Mutating a nanobody against a bacterial sulfurtransferase

The target is a sulfurtransferase from Gammaproteobacteria.

Target sequence: MPDTLLTNIETDKDGFLKNLSDWSATAASDLAASEKVVLTDAHWEMIYLLQNFYREFQISPSMRALVKYTALKLGKDKGNSIYLLELFPPSPARVASKIAGLPRPANCL

Starting nanobody, numbered sequentially rather than by an antibody scheme: QLQLVESGGGLVQAGGSMRLSCAASRNIRYDRMGWHRQAPGKQRELVAKIIVTITDYADSVKGRFTISRDNTKNTVYLQMNSLKVEDTAVYYCAADPGIFRPAYWGQGTQVTVSS

Modelled complex:
């Protein structure tokens, strides 16, 4: 039985990681639990998609950007607000960015 | 922290099949795992990737290559069918634990397809 628990996760007052390098699959599950989200394969696909967005643009996506990027990369079946809201209620861009270990989106659009 | 060891490469005739294996030193269920290849004088390119059960392939290998995972052995496979001379390359296994940490790479295994 391990003496250490899960990863040492420090978050700011809004629940976002203070140190983005602390992110791991275990951390993602903990962050998701704090948002009452249980991660499925569909969630993991989106988590890594958001991380790719951040790698490319160096900013967390707005909701509009997330919809467009998802449609571009994964198709319109998934690149829409209904799909994203089902996965990451109540605010997909904010919730998904938190779980993916990204900074809070600067703009809610 | 994570070691990846590829195996299964070698010489094969065009039209033949080969299966590559990538053994990981820890559980990799939620890591983005992938196979890349680098032909002489060319840039390394993505061949296939798997996230849990979701797979994706380069257009040049769709329908011929299959990536899969055995969670009980912490091993990722690349089944390569209908091999072509242009598939000749060093094949590398990669694990991406997230964008804020560097990817882990294996040492590579040579695949040579002869006509």
């Amino acid at each position: 039985m391990p003496d250490t628990l899960l990863t040492n996760i420090e978050t700011d007052k809004d629940g976002f990681l203070k140190n983005l390098s602390d992110w791991s699959a275990t951390a993602a599950s903990d962050l998701a639990a704090s948002e009452k989200v249980v991660l499925t394969d569909a969630h993991w696909e989106m988590i890594y998609l958001l991380q790719n967005f951040y790698r490319e643009f160096q900013i967390s996506p707005s909701m509009r950007a997330l919809v467009k990027y998802t449609a571009l990369k994964l198709g319109k079946d998934k690149g829409n607000s209904i799909y994203l809201l089902e996965l990451f209620p109540p605010s997909p861009a904010r919730v998904a960015s938190k779980i993916a270990g990204l900074p809070r989106p600067a703009n809610c659009l | 922290q994570l070691q990846l060891v590829e195996s299964g490469g070698g010489l094969v005739q065009a039209g033949g099949s080969m299966r590559l294996s990538c053994a990981a030193s820890r559980n990799i269920r939620y890591d983005r795992m992938g196979w890349h290849r680098q032909a002489p004088g060319k840039q390394r390119e993505l061949v296939a990737k798997i996230i849990v059960t979701i797979t994706d392939y380069a257009d040049s290998v769709k329908g011929r290559f299959t990536i899969s995972r055995d969670n009980t052995k912490n091993t990722v496979y690349l089944q390569m069918n209908s091999l072509k001379v242009e598939d000749t390359a060093v094949y590398y296994c990669a694990a991406d634990p997230g964008i804020f940490r560097p990817a882990y790479w294996g040492q590579g295994t040579q695949v040579t397809v002869s006509s």

None of these binders was made or assayed, so every structure and binding effect is a prediction.

1. What happens on mutating the binder's glycine 98 to histidine, at a CDR3 position that only grazes the target's Trp23 and Gln51? The modelled interaction stays about the same. His98 rests against target Trp23, and binder Arg32 gains a hydrogen bond to target Gln51, but the added contacts bring no clear benefit. The starting design remains the template, the best design so far, on which the next trial is built.

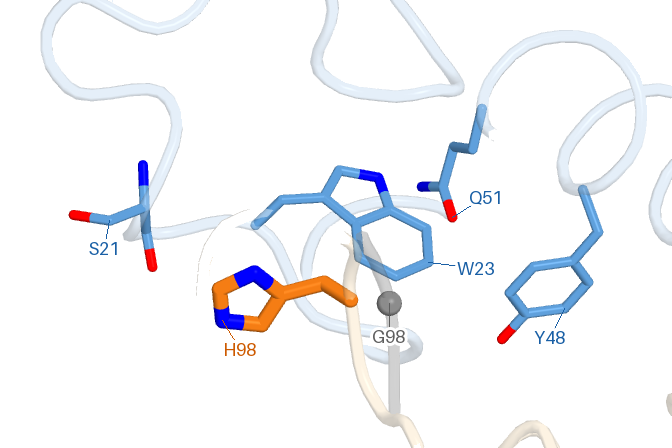
Glycine 98 to histidine, with the old residue in gray, the new side chain in orange and target Ser21, Trp23, Tyr48 and Gln51 in blue. Dashes in these pictures mark polar contacts in a single prediction; some don't hold up in repeat predictions, and the text doesn't count them.

2. In CDR1, binder Arg32 lies against the target's Tyr48, hydrogen-bonds to its Asn52 and sits near the like charge of its Arg55. How does arginine 32 to tryptophan fare? The mutation is computed to be unfavorable and is dropped. The binder can no longer be placed reliably, perhaps because a broad, rigid ring does not fit where a flexible chain did.

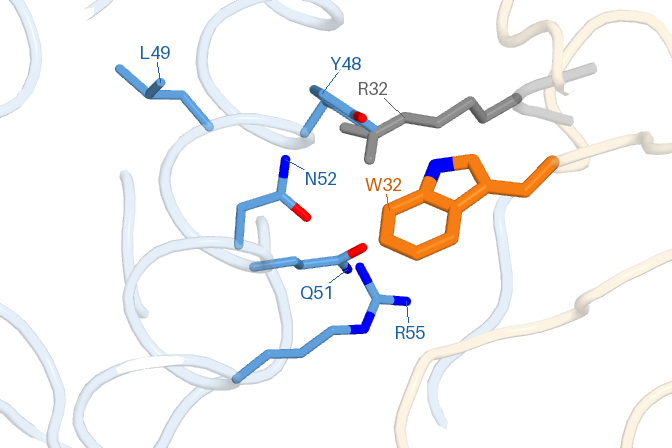
Arginine 32 to tryptophan, beside target Tyr48, Asn52 and Arg55.

3. What comes of threonine 53 to asparagine, where the binder's CDR2 just brushes target Asp41? Predicted binding is essentially unchanged, and the template keeps threonine. Asn53 does hydrogen-bond to Asp41, but such a bond may do little more than replace bonds to water.

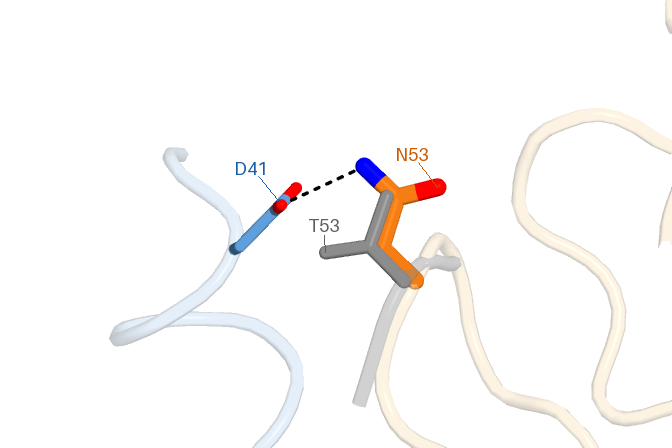
Threonine 53 to asparagine, next to target Asp41.

4. Binder Arg101, in CDR3, skims the target from Ser21 to Ser24. Does arginine 101 to lysine make a difference? It is computed to be about neutral, so the template stands. The lysine keeps the positive charge and hydrogen-bonds to the backbone of target Trp23, while binder Arg32 adds a bond to target Gln51.

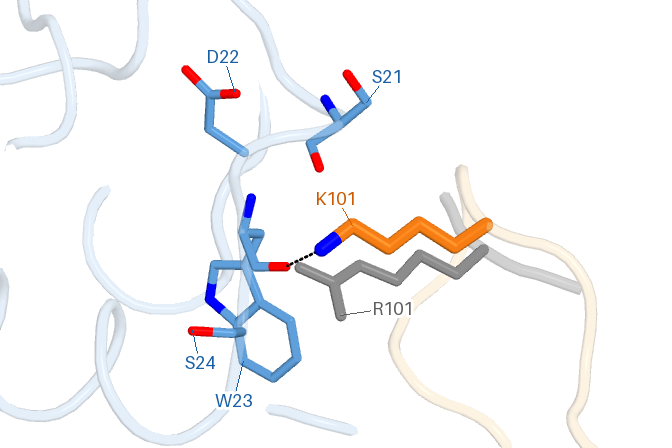
Arginine 101 to lysine, along target Ser21, Asp22, Trp23 and Ser24.

5. Binder Tyr30, in CDR1, leans on target Trp44 and makes a backbone hydrogen bond to target Tyr48. What does tyrosine 30 to asparagine do? The modelled interaction holds level, leaving the template as it is. Asn30 still meets Trp44 but loses the backbone bond, and binder Arg32 again reaches target Gln51. A large ring appears to be optional at position 30.

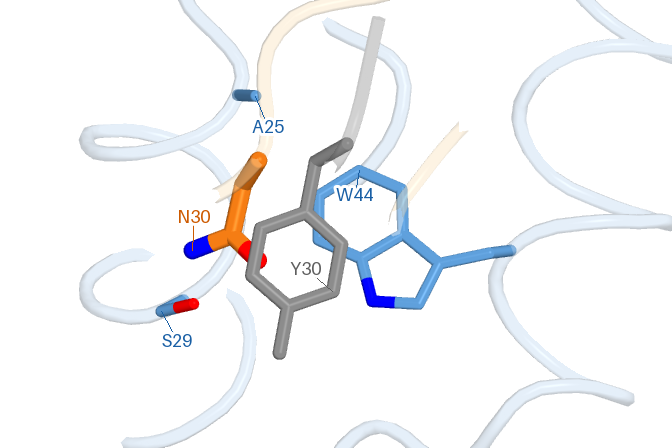
Tyrosine 30 to asparagine, near target Ala25, Ser29 and Trp44.

6. What if arginine 32 to isoleucine, isoleucine 99 to leucine and phenylalanine 100 to arginine come together? Binder Arg32 touches target Tyr48 and Asn52; in CDR3, Ile99 meets target Gln51, Tyr54 and Arg55, and Phe100 meets target Leu20, Ser21, Tyr54 and Leu102. This variant is expected to be a much weaker binder and is set aside. It has no dependable bound structure. A charge on the largely nonpolar patch under position 100 could be costly, though the three effects cannot be separated.

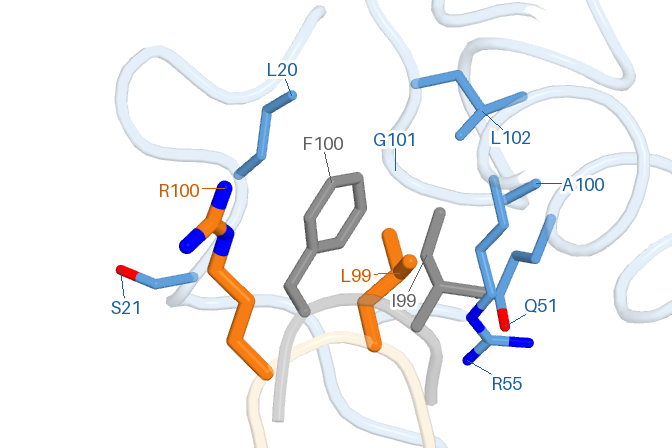
Isoleucine 99 to leucine and phenylalanine 100 to arginine, among target Leu20, Ser21, Gln51, Arg55 and Leu102.

7. Starting from those same contacts, how do arginine 32 to tyrosine, isoleucine 99 to glutamate and phenylalanine 100 to glutamate compare? The modelled interaction gets far weaker than the template's, and none is kept. The binder's placement is uncertain. Two carboxylates are probably poor substitutes for hydrophobic packing, and the tyrosine may add to the cost.

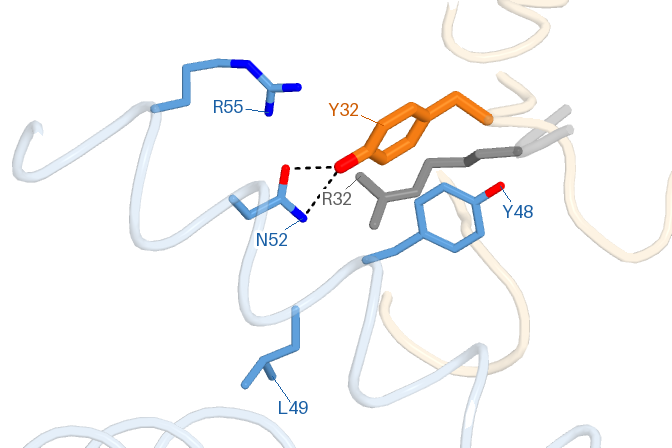
Arginine 32 to tyrosine, with target Tyr48, Leu49, Asn52 and Arg55.

8. Binder Asp96, in CDR3, forms a salt bridge with target Arg55. What follows from aspartate 96 to arginine? A weaker binder is expected, so the aspartate stays. No clear binding arrangement emerges, plausibly because an attractive pair has become two neighboring positive charges.

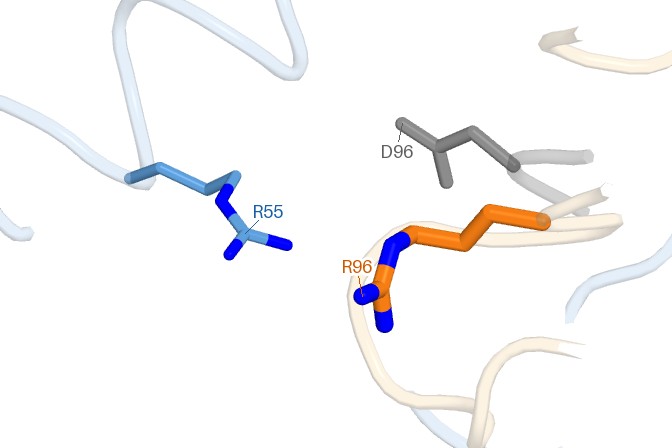
Aspartate 96 to arginine, opposite target Arg55.

9. How does the binder respond to tyrosine 30 to alanine, isoleucine 51 to leucine and arginine 101 to aspartate? Its Tyr30 contacts target Trp44 and Tyr48, its Ile51 in CDR2 presses on that same Tyr48, and its Arg101 lightly meets target Ser21 to Ser24. The combination is computed to be strongly unfavorable and is discarded. With no trustworthy structure, lost packing and the reversed charge both remain possible causes.

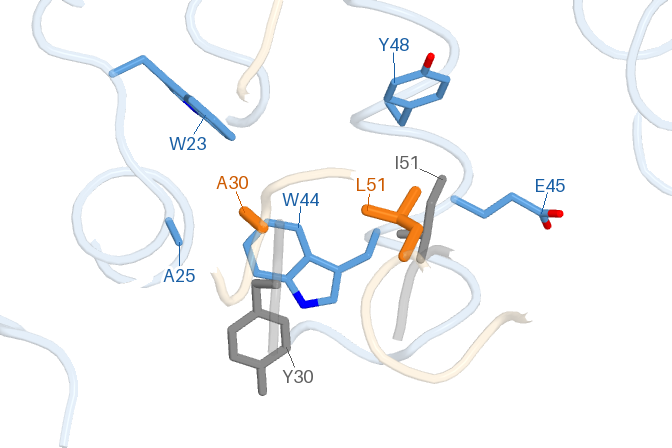
Tyrosine 30 to alanine and isoleucine 51 to leucine, around target Trp44, Glu45 and Tyr48.

10. Binder Val52, in CDR2, sits against target Asp41. What is the effect of valine 52 to lysine? The modelled interaction gets weaker, and the template retains valine. Although the charges are opposite, no reliable complex is predicted. A compact, branched side chain may suit this spot better than a long, charged one.

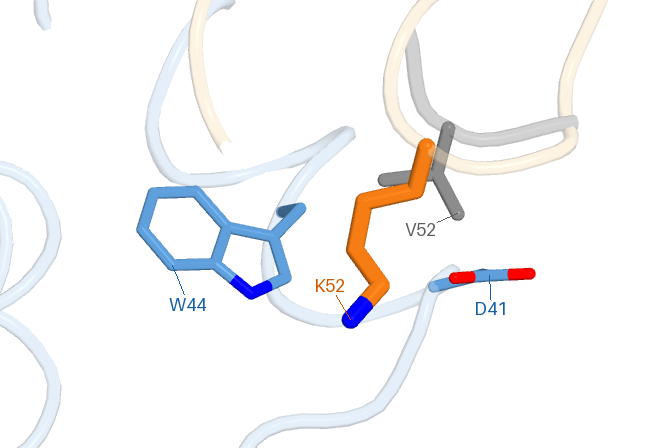
Valine 52 to lysine, by target Asp41 and Trp44.

11. What about tyrosine 30 to histidine, phenylalanine 100 to glycine and alanine 103 to leucine? Binder Tyr30 contacts target Trp44 and Tyr48, Phe100 covers target Leu20, Ser21, Tyr54 and Leu102, and Ala103 in CDR3 has no lasting contact. The set is computed to be favorable and becomes the template. His30 keeps the tyrosine's contacts and adds target Ala25, Gly100 hardly reaches the target, and Leu103 still has no steady partner. Elsewhere, binder Ile51 gains target Trp44, Ile99 gains target Trp23, and Gly98 makes a backbone hydrogen bond to target Arg55. Glycine may let CDR3 settle differently, but no single mutation can be credited.

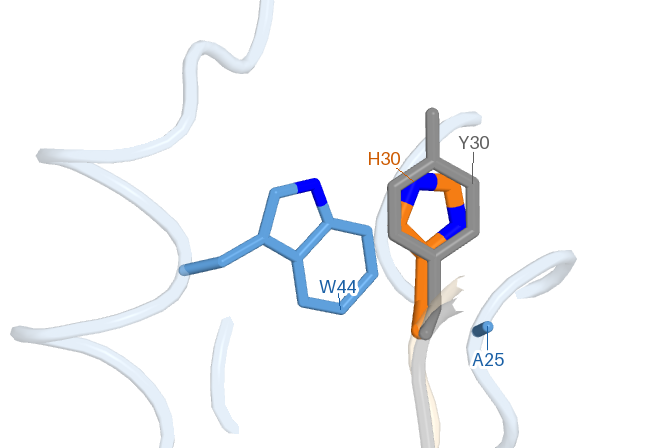
Tyrosine 30 to histidine, beside target Ala25 and Trp44.

12. Binder Arg32 still touches target Tyr48 and Asn52, close to target Arg55. Where does arginine 32 to histidine lead? The variant is expected to bind about as well as the template and is not adopted. His32 keeps only the Tyr48 contact, while binder His30 loses target Ala25 and gains a hydrogen bond to target Trp44. Relief of charge repulsion may offset the lost bond to Asn52.

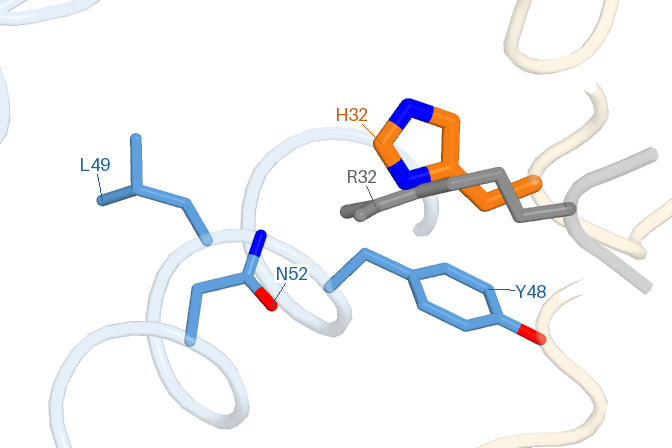
Arginine 32 to histidine, near target Tyr48, Leu49 and Asn52.

13. In this template, binder Asp96 pairs with target Arg55 and also meets target Tyr48 through packing and a backbone hydrogen bond. How does aspartate 96 to glutamine turn out? It is computed to be highly unfavorable and is rejected. The bound position is unresolved. Glutamine can still hydrogen-bond, which suggests that the missing charge or the extra length is responsible.

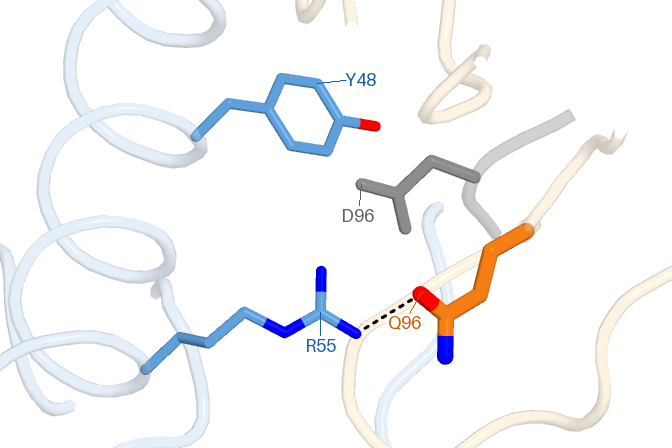
Aspartate 96 to glutamine, with target Tyr48 and Arg55.

14. Binder Arg101 now hydrogen-bonds to the backbone of target Trp23. What does arginine 101 to lysine do in this setting? The modelled interaction gets much stronger, and the mutation joins the template. Lys101 bonds to the backbones of target Ser21 and Trp23, although binder Ile99 loses target Tyr54. The same mutation is neutral in trial 4, so its value seems to depend on the changes from trial 11, perhaps through a repositioned CDR3.

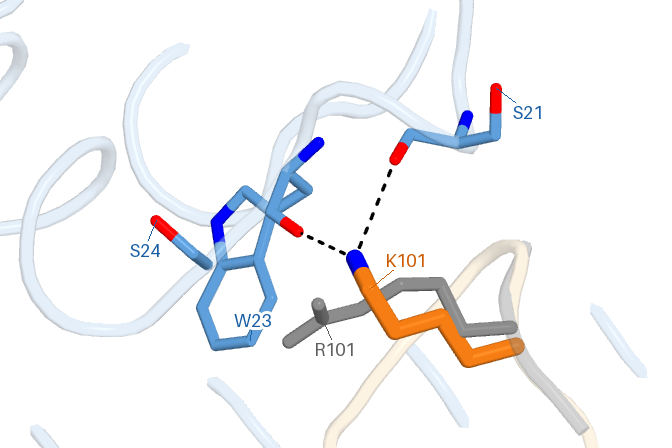
Arginine 101 to lysine, alongside target Ser21, Trp23 and Ser24.

15. With binder Asp96 still engaging target Tyr48 and Arg55, what results from aspartate 96 to alanine? A far weaker binder is expected, and the template is unchanged. The complex cannot be modelled with confidence. Alanine adds neither bulk nor repulsion, so loss of the carboxylate is the likely cause.

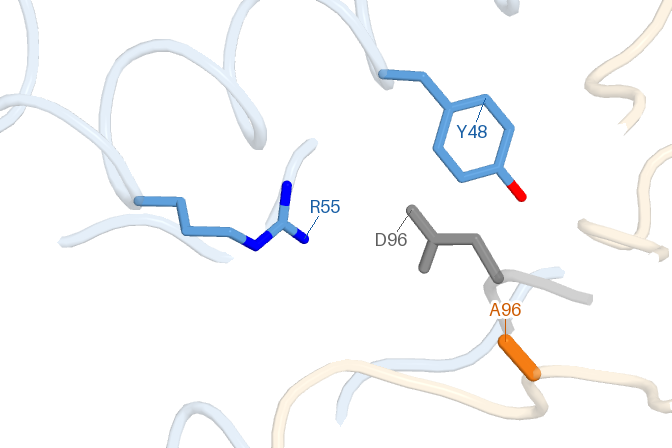
Aspartate 96 to alanine, next to target Tyr48 and Arg55.

16. Binder Asp31, in CDR1, makes only glancing contact with target Tyr48. Does aspartate 31 to glutamate change anything? The mutation is computed to be unfavorable and is left behind. Glu31 is just as loosely engaged, while binder His30 loses target Ala25 and binder Ile99 regains target Tyr54. These shifts do not clearly explain the result.

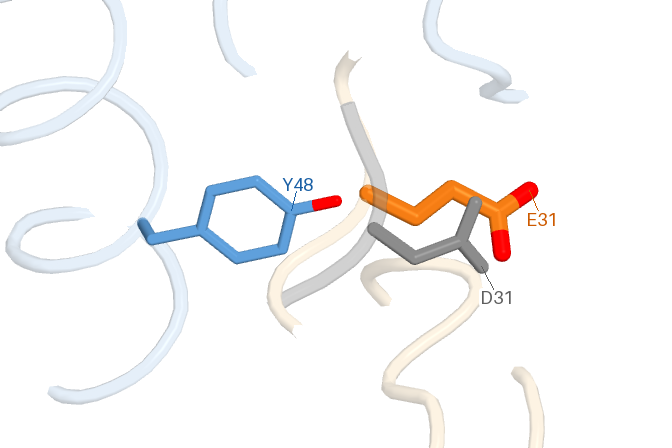
Aspartate 31 to glutamate, near target Tyr48.

17. What is the joint effect of arginine 32 to phenylalanine, aspartate 96 to glycine and proline 97 to glutamate? Binder Arg32 contacts target Tyr48 and Asn52, Asp96 holds target Tyr48 and Arg55, and neighboring Pro97 grazes target Trp23 and Tyr48. The modelled interaction gets much weaker, so none is carried forward. No convincing placement is found. Losing the salt bridge could be enough, though the new ring and a looser CDR3 may contribute.

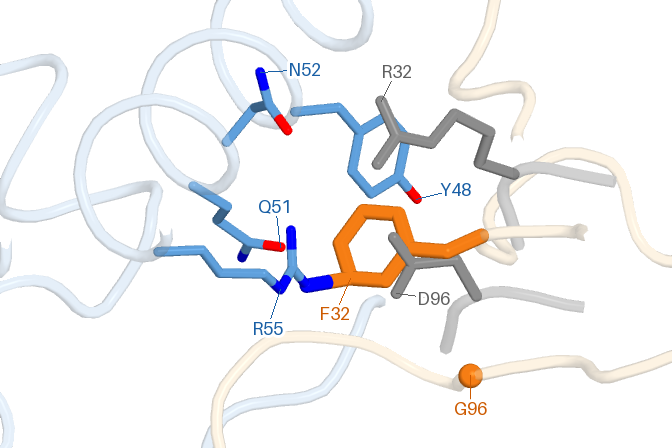
Arginine 32 to phenylalanine and aspartate 96 to glycine, among target Tyr48, Gln51, Asn52 and Arg55.

18. Binder Arg32 lies on target Tyr48, makes a backbone hydrogen bond to it, and bonds to target Asn52 near target Arg55. How does arginine 32 to proline fare? This is expected to be a stronger binder and becomes the template. Pro32 keeps only the packing against Tyr48. Binder Arg29 gains a salt bridge to target Asp41, which binder His30 now also touches and hydrogen-bonds. In exchange, His30 gives up target Ala25 and its bond to Tyr48, and binder Ile51 leaves target Trp44. Histidine also removes the arginine's charge without a gain, so proline probably helps by reshaping CDR1.

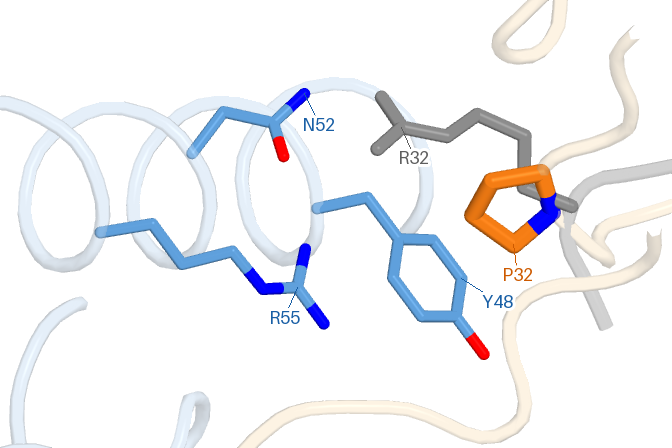
Arginine 32 to proline, with target Tyr48, Asn52 and Arg55.

19. Binder Pro32 rests on target Tyr48. What happens with proline 32 to tyrosine? The mutation is computed to be very unfavorable, and proline stays. Tyr32 still meets Tyr48, but binder His30 loses target Asp41, and binder Val52 loses a contact with target Glu45. The return of His30's bond to Tyr48 and of binder Ile99's contact with target Tyr54 does not compensate. The large ring likely disturbs the loop shape that proline supports.

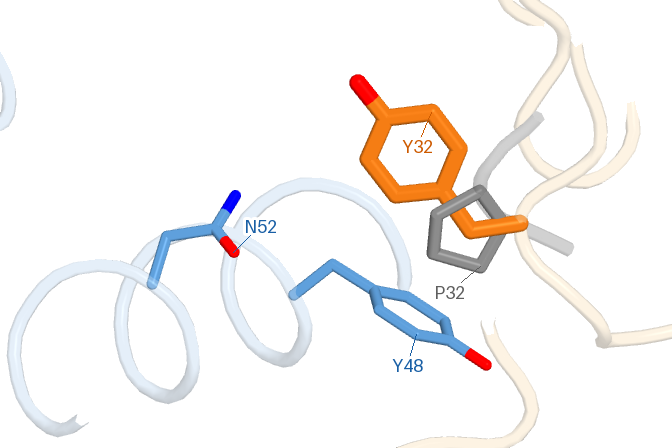
Proline 32 to tyrosine, beside target Tyr48 and Asn52.

The best design is the template from trial 18, which carries tyrosine 30 to histidine, arginine 32 to proline, phenylalanine 100 to glycine, arginine 101 to lysine and alanine 103 to leucine. It is expected to be a much stronger binder than the starting nanobody, and its interface is predicted with confidence.

Final sequence: QLQLVESGGGLVQAGGSMRLSCAASRNIRHDPMGWHRQAPGKQRELVAKIIVTITDYADSVKGRFTISRDNTKNTVYLQMNSLKVEDTAVYYCAADPGIGKPLYWGQGTQVTVSS

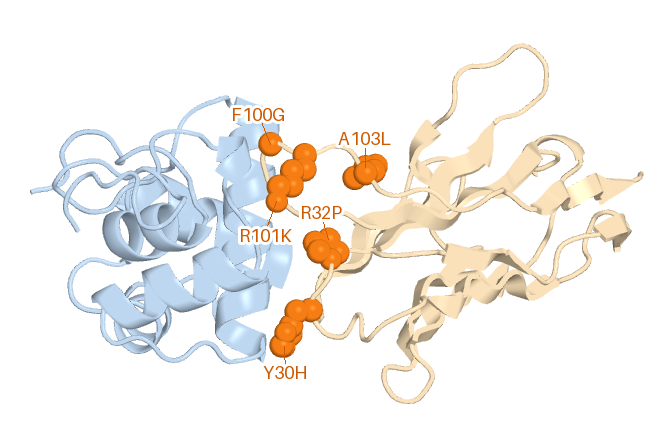
The whole final complex, with the target in pale blue, the binder in pale orange and the side chains that differ from the start as orange spheres.

In CDR3, the predictions favor an aspartate at binder position 96, paired with target Arg55; every replacement tried is computed to be unfavorable. They also favor Lys101 bonding to the backbone of target Trp23, a benefit seen once His30, Gly100 and Leu103 are present. Hydrophobic Ile99 lies among target Leu20, Trp23, Gln51 and Leu102, though it is never mutated alone, and the backbone of binder Gly98 adds a bond to target Arg55.

In CDR1, the predictions favor a compact proline at position 32 against target Tyr48, with binder Arg29 and His30 offering charged and polar partners to target Asp41 and His30 also meeting target Trp44. CDR2 keeps its original branched side chains: Ile51 meets target Tyr48, while Val52, Thr53 and Ile54 gather around target Glu45, with Thr53 supplying hydrogen bonds and Ile54 extending to target Leu49 and Leu74.

The predictions disfavor large aromatic rings at binder position 32, lysine at 52 and glutamate at 31. Charged residues at 99 and 100 also look unpromising, although that evidence comes only from combined mutations.